Substitutions in a helical minibinder against a nuclear pore complex subunit

The target was a protein from a Bacteroidales bacterium, annotated as a nuclear pore complex subunit and possibly representing a single domain of it. The site lay mostly on its strands, with some adjoining loop residues. All structures and binding outcomes here came from computational prediction, and none was measured experimentally.

Target sequence: MEGYFTAASEDSPSIMFDAEKGFIEIVGKSLPENANACYNPLFNLVKEYIKSPQQKTTVNLRLLYLNSSSAKKILEIITLLECLPKQGYDVDLLWHYNANDEDMHEEGEEFKRMTDLQVTLISEE

Starting binder, 65 residues: PSPRQEELNREFFNLFSRLRSAVESGSPEGKKEAEKLEKELEELTKGDEKLRETFIELLRRLKRQ

Predicted starting complex, target first:
């Protein structure tokens, strides 16, 4: 499985997936009109990745804005990864938010409640 | 995406993944390699506004960790 990358646009984040390193990164604004088109390529790649994953998988999320359809798609991807700790693999989800952004802080707390994965909230100045 | 955009995205992925690894190594050799890769990424992204803005943001984030 090769790597995957798309650049950010006005309403869509950049997405990077490195299967050889077990690394997913989503950065920017996520307000796409079609969240399926935005996230399904990543979803499908992660679905294949979990069949032969790396010992450690890191998910780096830094979202400045997040609409409800994007949150749903991201949760679907996170849910695919929930099988990995049960199989003895390490999965860390890092939720980054600007210290002055209470909405994104609260969104990270909501993701933490909605998944069995270990979620670390990281305040950035 | 066009065939040209797919090629740019693939090249960006390869260079930025190497940059991340070089920075995360923490070694003097990694730092020198990171400086080289940063210049290559500046040149790669020069003619593509979205890719350049993405590079700048990802680089800023990488240097803060």
């Amino acid at each position: 499985m090769e790597g995957y990358f798309t650049a950010a646009s006005e309403d869509s984040p950049s997405i990077m997936f490195d299967a050889e390193k077990g690394f997913i990164e989503i950065v920017g604004k996520s307000l796409p009109e079609n969240a399926n088109a935005c996230y399904n390529p990543l979803f499908n790649l992660v679905k294949e990745y979990i069949k032969s994953p790396q010992q450690k998988t890191t998910v780096n999320l830094r979202l400045l804005y997040l609409n409800s359809s994007s949150a749903k798609k991201i949760l679907e991807i996170i849910t695919l990864l929930e099988c990995l700790p049960k199989q003895g693999y390490d999965v860390d989800l890092l939720w980054h938010y600007n210290a002055n952004d209470e909405d994104m802080h609260e969104e990270g707390e909501e993701f933490k409640r909605m998944t069995d994965l270990q979620v670390t909230l990281i305040s950035e100045e | 995406p066009s065939p040209r955009q797919e090629e740019l995205n693939r090249e960006f992925f390869n260079l930025f993944s190497r940059l991340r690894s070089a920075v995360e190594s923490g070694s003097p050799e990694g730092k020198k390699e990171a400086e080289k890769l940063e210049k290559e990424l500046e040149e790669l992204t020069k003619g593509d506004e979205k890719l350049r803005e993405t590079f700048i943001e990802l680089l800023r984030r990488l240097k803060r960790q």

The binder's first helix laid F12, F13 and F16 over a hydrophobic patch formed by target F5 and M16, with S17, R20 and S21 making polar contacts alongside. Its third helix ran from target S9 past V27 to R62. Each round was compared with the reference, the best design up to that point.

1. F12Y and R20K in helix 1, with R60E in helix 3, made the modelled interface deteriorate. Y12 kept target F5 but lost M16, and the shorter K20 stayed against target F23 without arginine's salt bridge to E25. Position 60 had no steady contact either way. Either loss could have mattered.

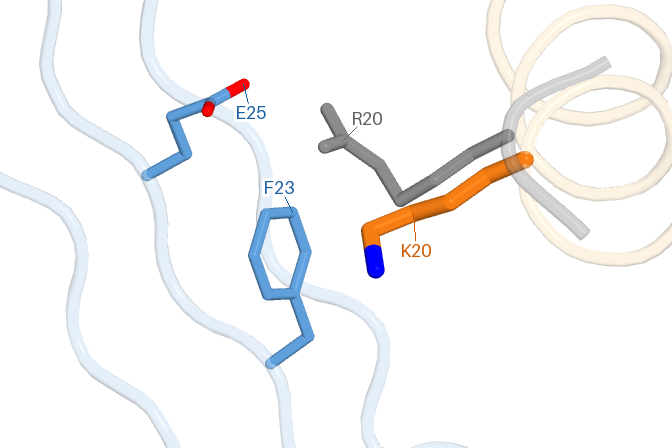
R20K beside target F23 and E25, with the old side chain gray, the new one orange and target residues blue. Each close-up shows one of several predicted models, with close polar atoms joined by dashes; the text follows the consensus of the predictions, so the two can differ.

2. L51F, in helix 3, was predicted to be harmful. Leucine had rested on target F5, and phenylalanine reached A7 as well. Binder R64 also came near the like-charged target R62, so the larger ring may have nudged the helix unfavorably.

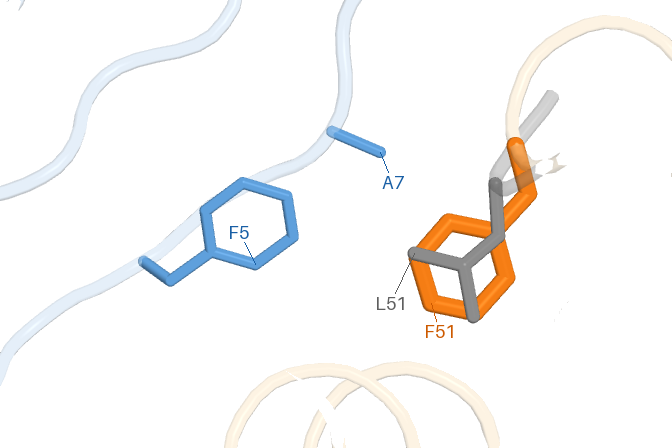
L51F with target F5 and A7.

3. Combining R20E, L51Y and L58V was predicted to be very harmful. No reliable binding arrangement emerged, so the new contacts could not be read. Glutamate at 20 would have faced target E25, turning attraction into repulsion, but both leucine substitutions were also suspects.

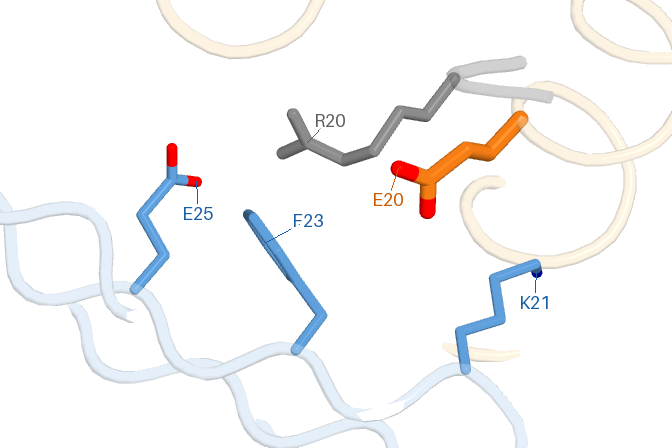
R20E with target K21, F23 and E25.

4. With K50R, in helix 3, the modelled interface was essentially unchanged. Both long, basic side chains lay against target S9, and the reference kept its lysine.

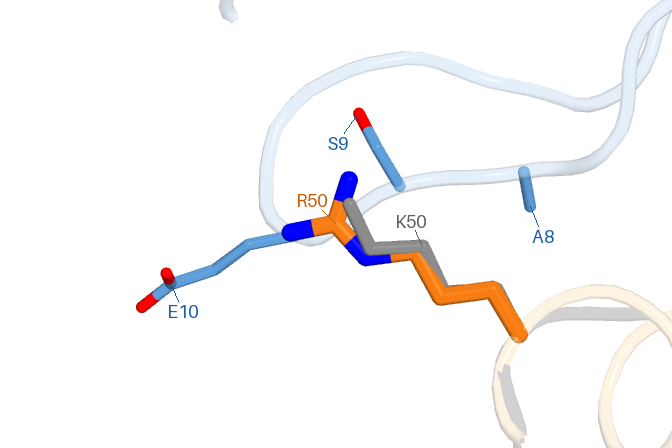
K50R beside target A8, S9 and E10.

5. L58W, also in helix 3, caused the modelled interface to deteriorate sharply. Leucine had touched target V27, while tryptophan spread across S14, M16, E25 and V27 and hydrogen-bonded to S14. However, binder T54 left target A7, and binder S17 lost its backbone hydrogen bond with target K21. The indole probably gained its contacts by disturbing the seating of both helices.

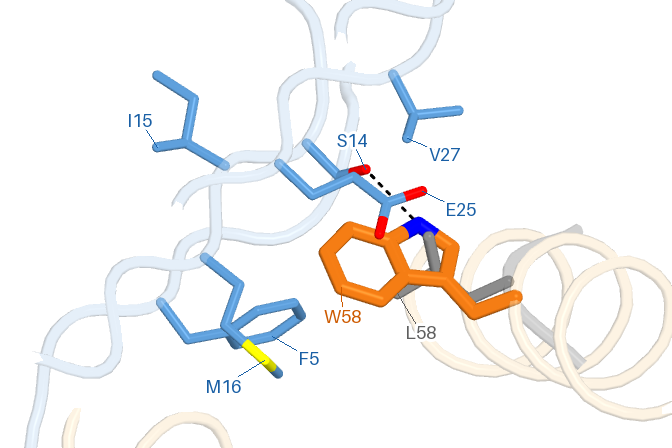
L58W among target F5, S14, M16, E25 and V27.

6. K39A in helix 2, G47D in a loop and L51V in helix 3 together improved the modelled interface, and this design became the reference. The smaller V51 touched target A7 instead of F5, and binder S17 gained hydrogen bonds to target D18 and K21. Positions 39 and 47 made no steady contact before or after, but could have acted through the binder's fold, so valine could not take sole credit.

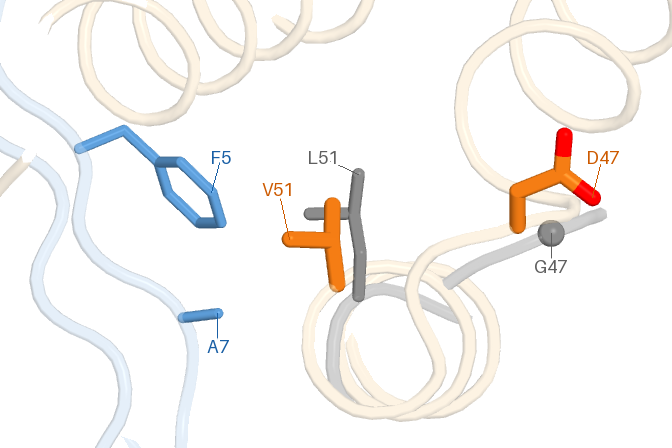
L51V and G47D, with target F5 and A7.

7. S21D, in helix 1, was predicted to be harmless but no better, and was not kept. A salt bridge to target K21 replaced serine's hydrogen bond, while binder S17 lost its bond to target D18 and its backbone bond with K21. The changes may have cancelled.

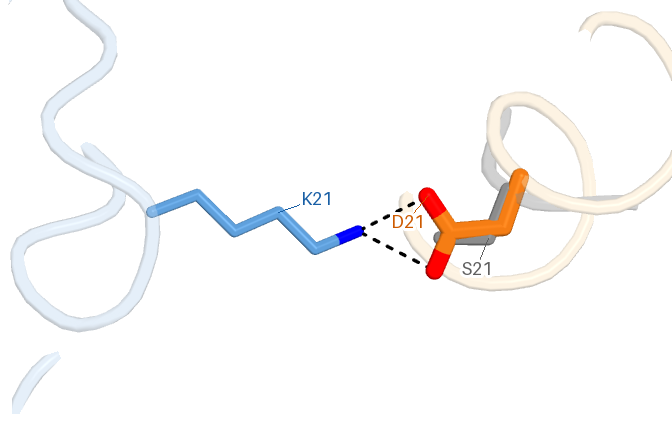
S21D beside target K21.

8. Under F12Y, V51I and R61S, the modelled interface deteriorated badly. Y12 again lost target M16, whereas I51 kept A7. In helix 3, R61 had bridged to target E124 while lying near the like-charged R62, and serine only grazed that area. Binder T54 also lost its hold on target A7 and A8. The damage could not be assigned to one substitution.

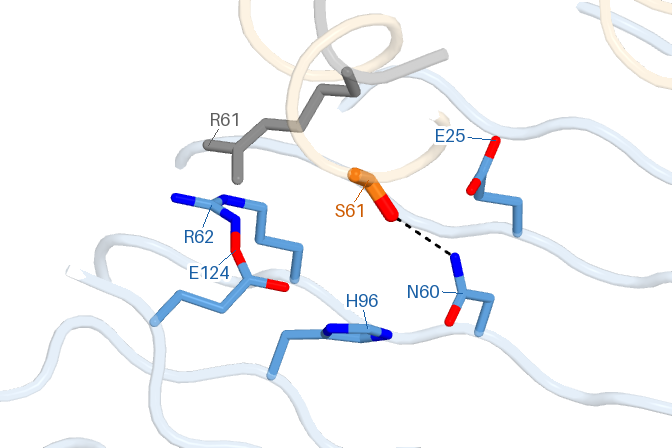
R61S with target E25, N60, R62, H96 and E124.

9. F12Y alone was predicted to be very harmful. Tyrosine retained target F5 but not M16, and binder T54 and L58 came away from target A7 and V27 respectively. The added hydroxyl was probably hard to accommodate in this nonpolar patch, and it could have accounted for much of the harm in rounds 1 and 8.

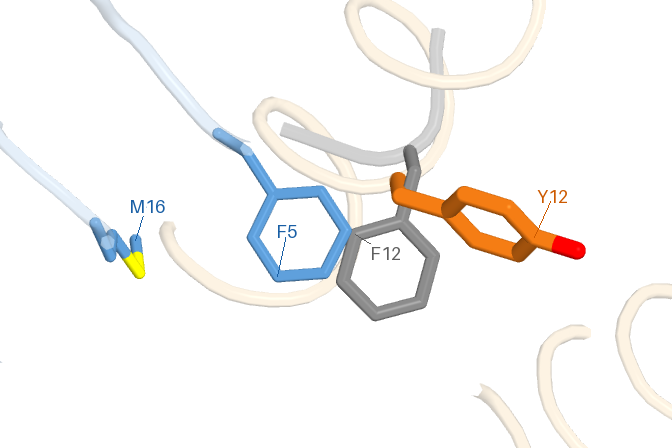
F12Y with target F5 and M16.

10. V51W brought a large deterioration in the modelled interface. Tryptophan added target F5 to valine's contact with A7, but binder F12 lost target M16 and binder T54 lost target F5. As with phenylalanine in round 2, an aromatic ring here seemed to unsettle its surroundings.

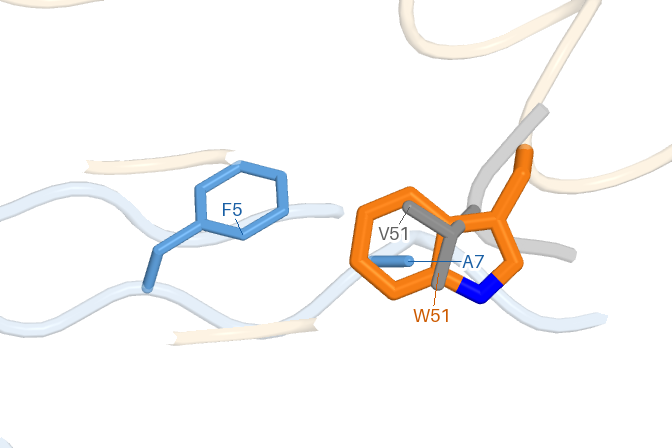
V51W with target F5 and A7.

11. S21Q left the modelled interface about where it was, and serine stayed. Glutamine only brushed target K21, where serine had hydrogen-bonded, and binder S17 gave up bonds to target D18 and K21. This polar edge appeared forgiving.

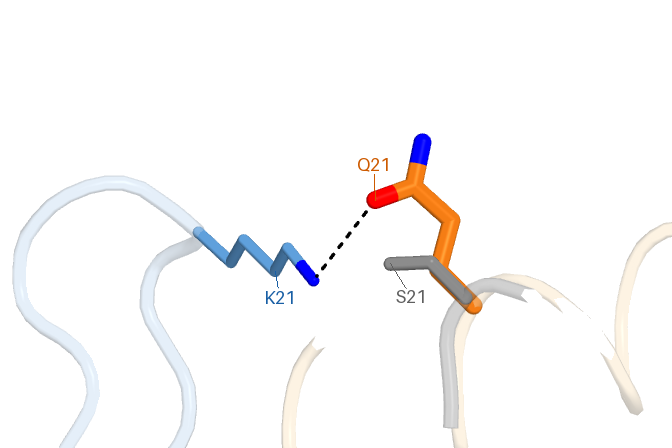
S21Q beside target K21.

12. The combination F12A, K50H and R61D was predicted to be strongly harmful. Alanine lost the ring's contacts with target F5 and M16, and H50 merely skimmed the loop around target S9. D61 traded the salt bridge with target E124 for one with R62. That pairing looked sensible, but any benefit was probably swamped by the gap left at position 12.

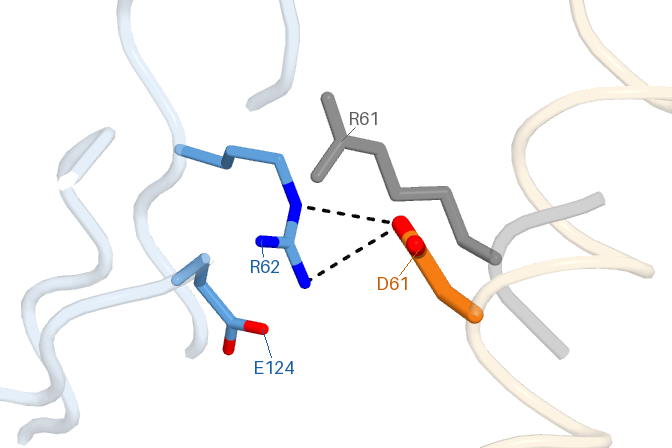
R61D with target R62 and E124.

13. With R61I alone, the modelled interface improved, giving a new reference. Isoleucine gave up the salt bridge to target E124 and settled against N60 and H96. Helix 3 adjusted: binder K50 reached target E10, E57 reached V27, and T54 moved from A7 and A8 to S14. Removing a positive charge beside target R62 while supplying compact nonpolar bulk plausibly explained the gain.

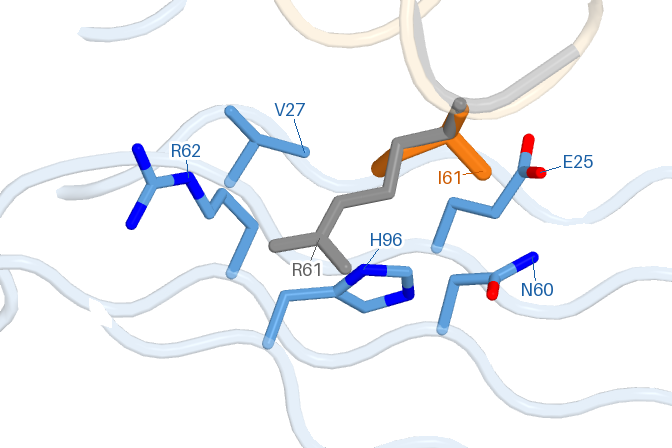
R61I with target V27, N60, R62 and H96, the old binder laid onto the new pose.

14. F13Y and R20Y in helix 1, along with K50R, made the modelled interface deteriorate severely. Y13 kept phenylalanine's contacts with target G3, F5, M16 and D18 and added a hydrogen bond to D18, while R50 bonded to the backbone of target S9. Y20 lay against target K21 and F23 but could not form the salt bridge to E25. That was the clearest loss, though a cost from the hydroxyl at 13 remained possible.

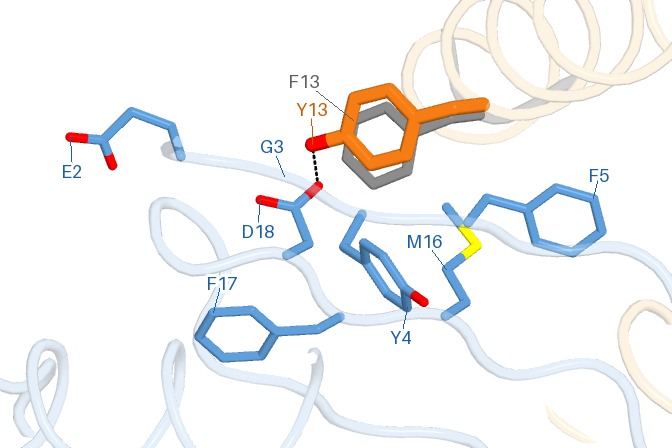
F13Y with target G3, F5, M16 and D18.

15. F13R, together with T54S and E57W in helix 3, was predicted to do great harm. R13 lay along target G3, Y4 and F5, abandoning M16 and D18. S54 hydrogen-bonded to target S14, which threonine had touched. W57 kept target V27 and R62 and reached E124, but forfeited glutamate's salt bridge to R62. Both the thinner hydrophobic cover and the lost charge pair may have contributed.

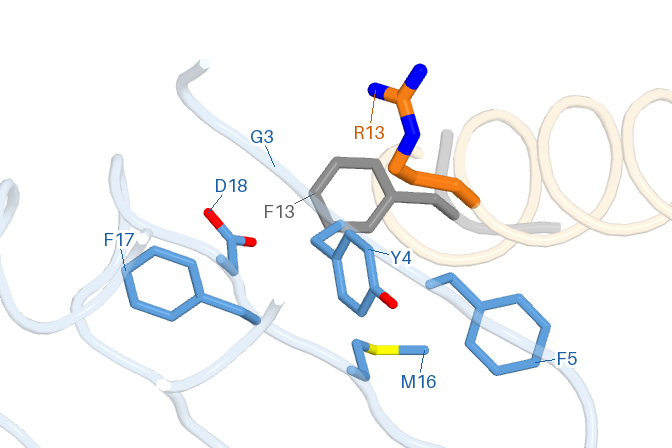
F13R with target G3, Y4, F5, M16 and D18.

16. F13N, R20N and K50R were predicted to be highly harmful, and the binder could no longer be placed reliably. The short asparagines would presumably neither cover target F5 and M16 nor reach E25. K50R, neutral by itself in round 4, was the least likely cause.

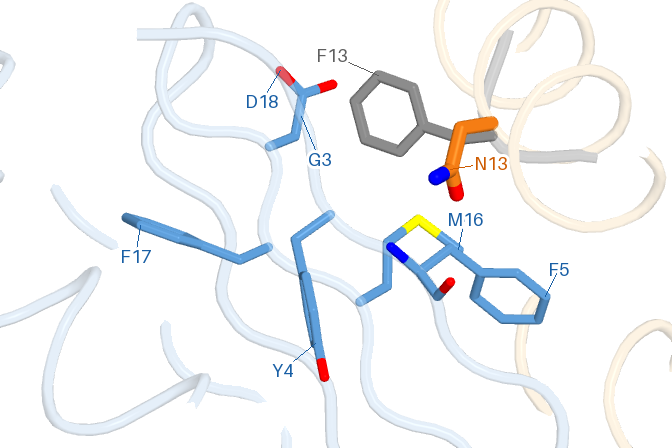
F13N with target G3, F5, M16 and D18, the variant laid onto the earlier design's pose.

17. The modelled interface deteriorated with F12T, S17T and S21V, all in helix 1. T12 touched target F5 but not M16, while T17 and V21 lost the serines' hydrogen bonds to target D18 and K21. Since similar bonds had gone at little cost in round 11, the missing ring was the likelier culprit.

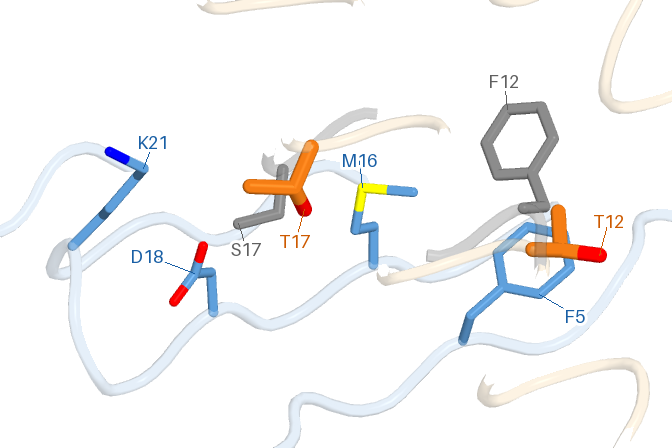
F12T and S17T with target F5, M16, D18 and K21.

18. L58V alone was predicted to be very harmful. In this reference leucine covered target M16, E25 and V27, whereas valine scarcely reached the surface, and binder I61 slipped from target N60 and H96 to V27. Taken with round 5, this suggested a space sized for leucine.

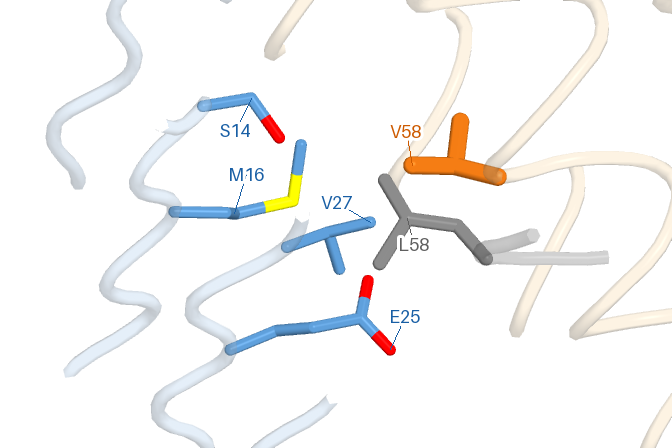
L58V with target S14, M16, E25 and V27.

The best design was the reference from round 13, which carried K39A, G47D, L51V and R61I. Its predicted interface was confident and better than that of the start.

Final binder: PSPRQEELNREFFNLFSRLRSAVESGSPEGKKEAEKLEAELEELTKDDEKVRETFIELLRILKRQ

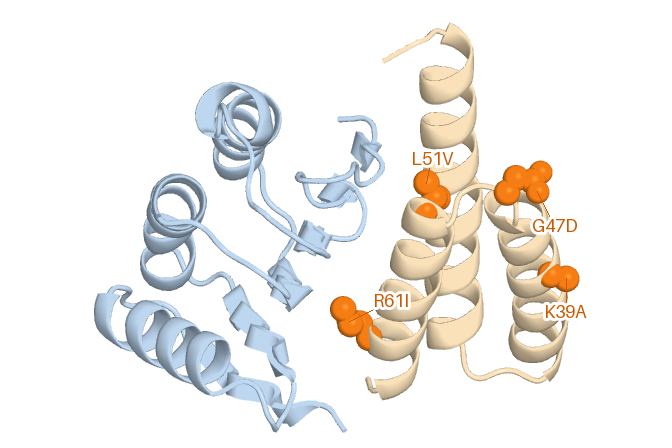
The final complex, target pale blue and binder pale orange, with side chains that differ from the start as orange spheres.

The predictions favored a binder that covered target F5 and M16 with phenylalanines. The evidence was firmest at binder position 12, where even tyrosine was costly. F13 and R20, the latter paired with target E25, also looked worth keeping, although they were only replaced in combinations. F16 touched target M16 but was never varied.

On helix 3, the predictions favored aliphatic side chains of the right size: leucine at 58, valine rather than an aromatic at 51, and isoleucine rather than arginine at 61, near target R62. In the final model, binder E57 and R64 formed salt bridges with target R62 and E124 respectively. Position 21 tolerated other polar residues, and position 50 accepted either lysine or arginine. The things to avoid were polar or small residues at 12, extra bulk at 51 or 58, and shortening 58, since additional contacts repeatedly failed to compensate for a poorer predicted fit.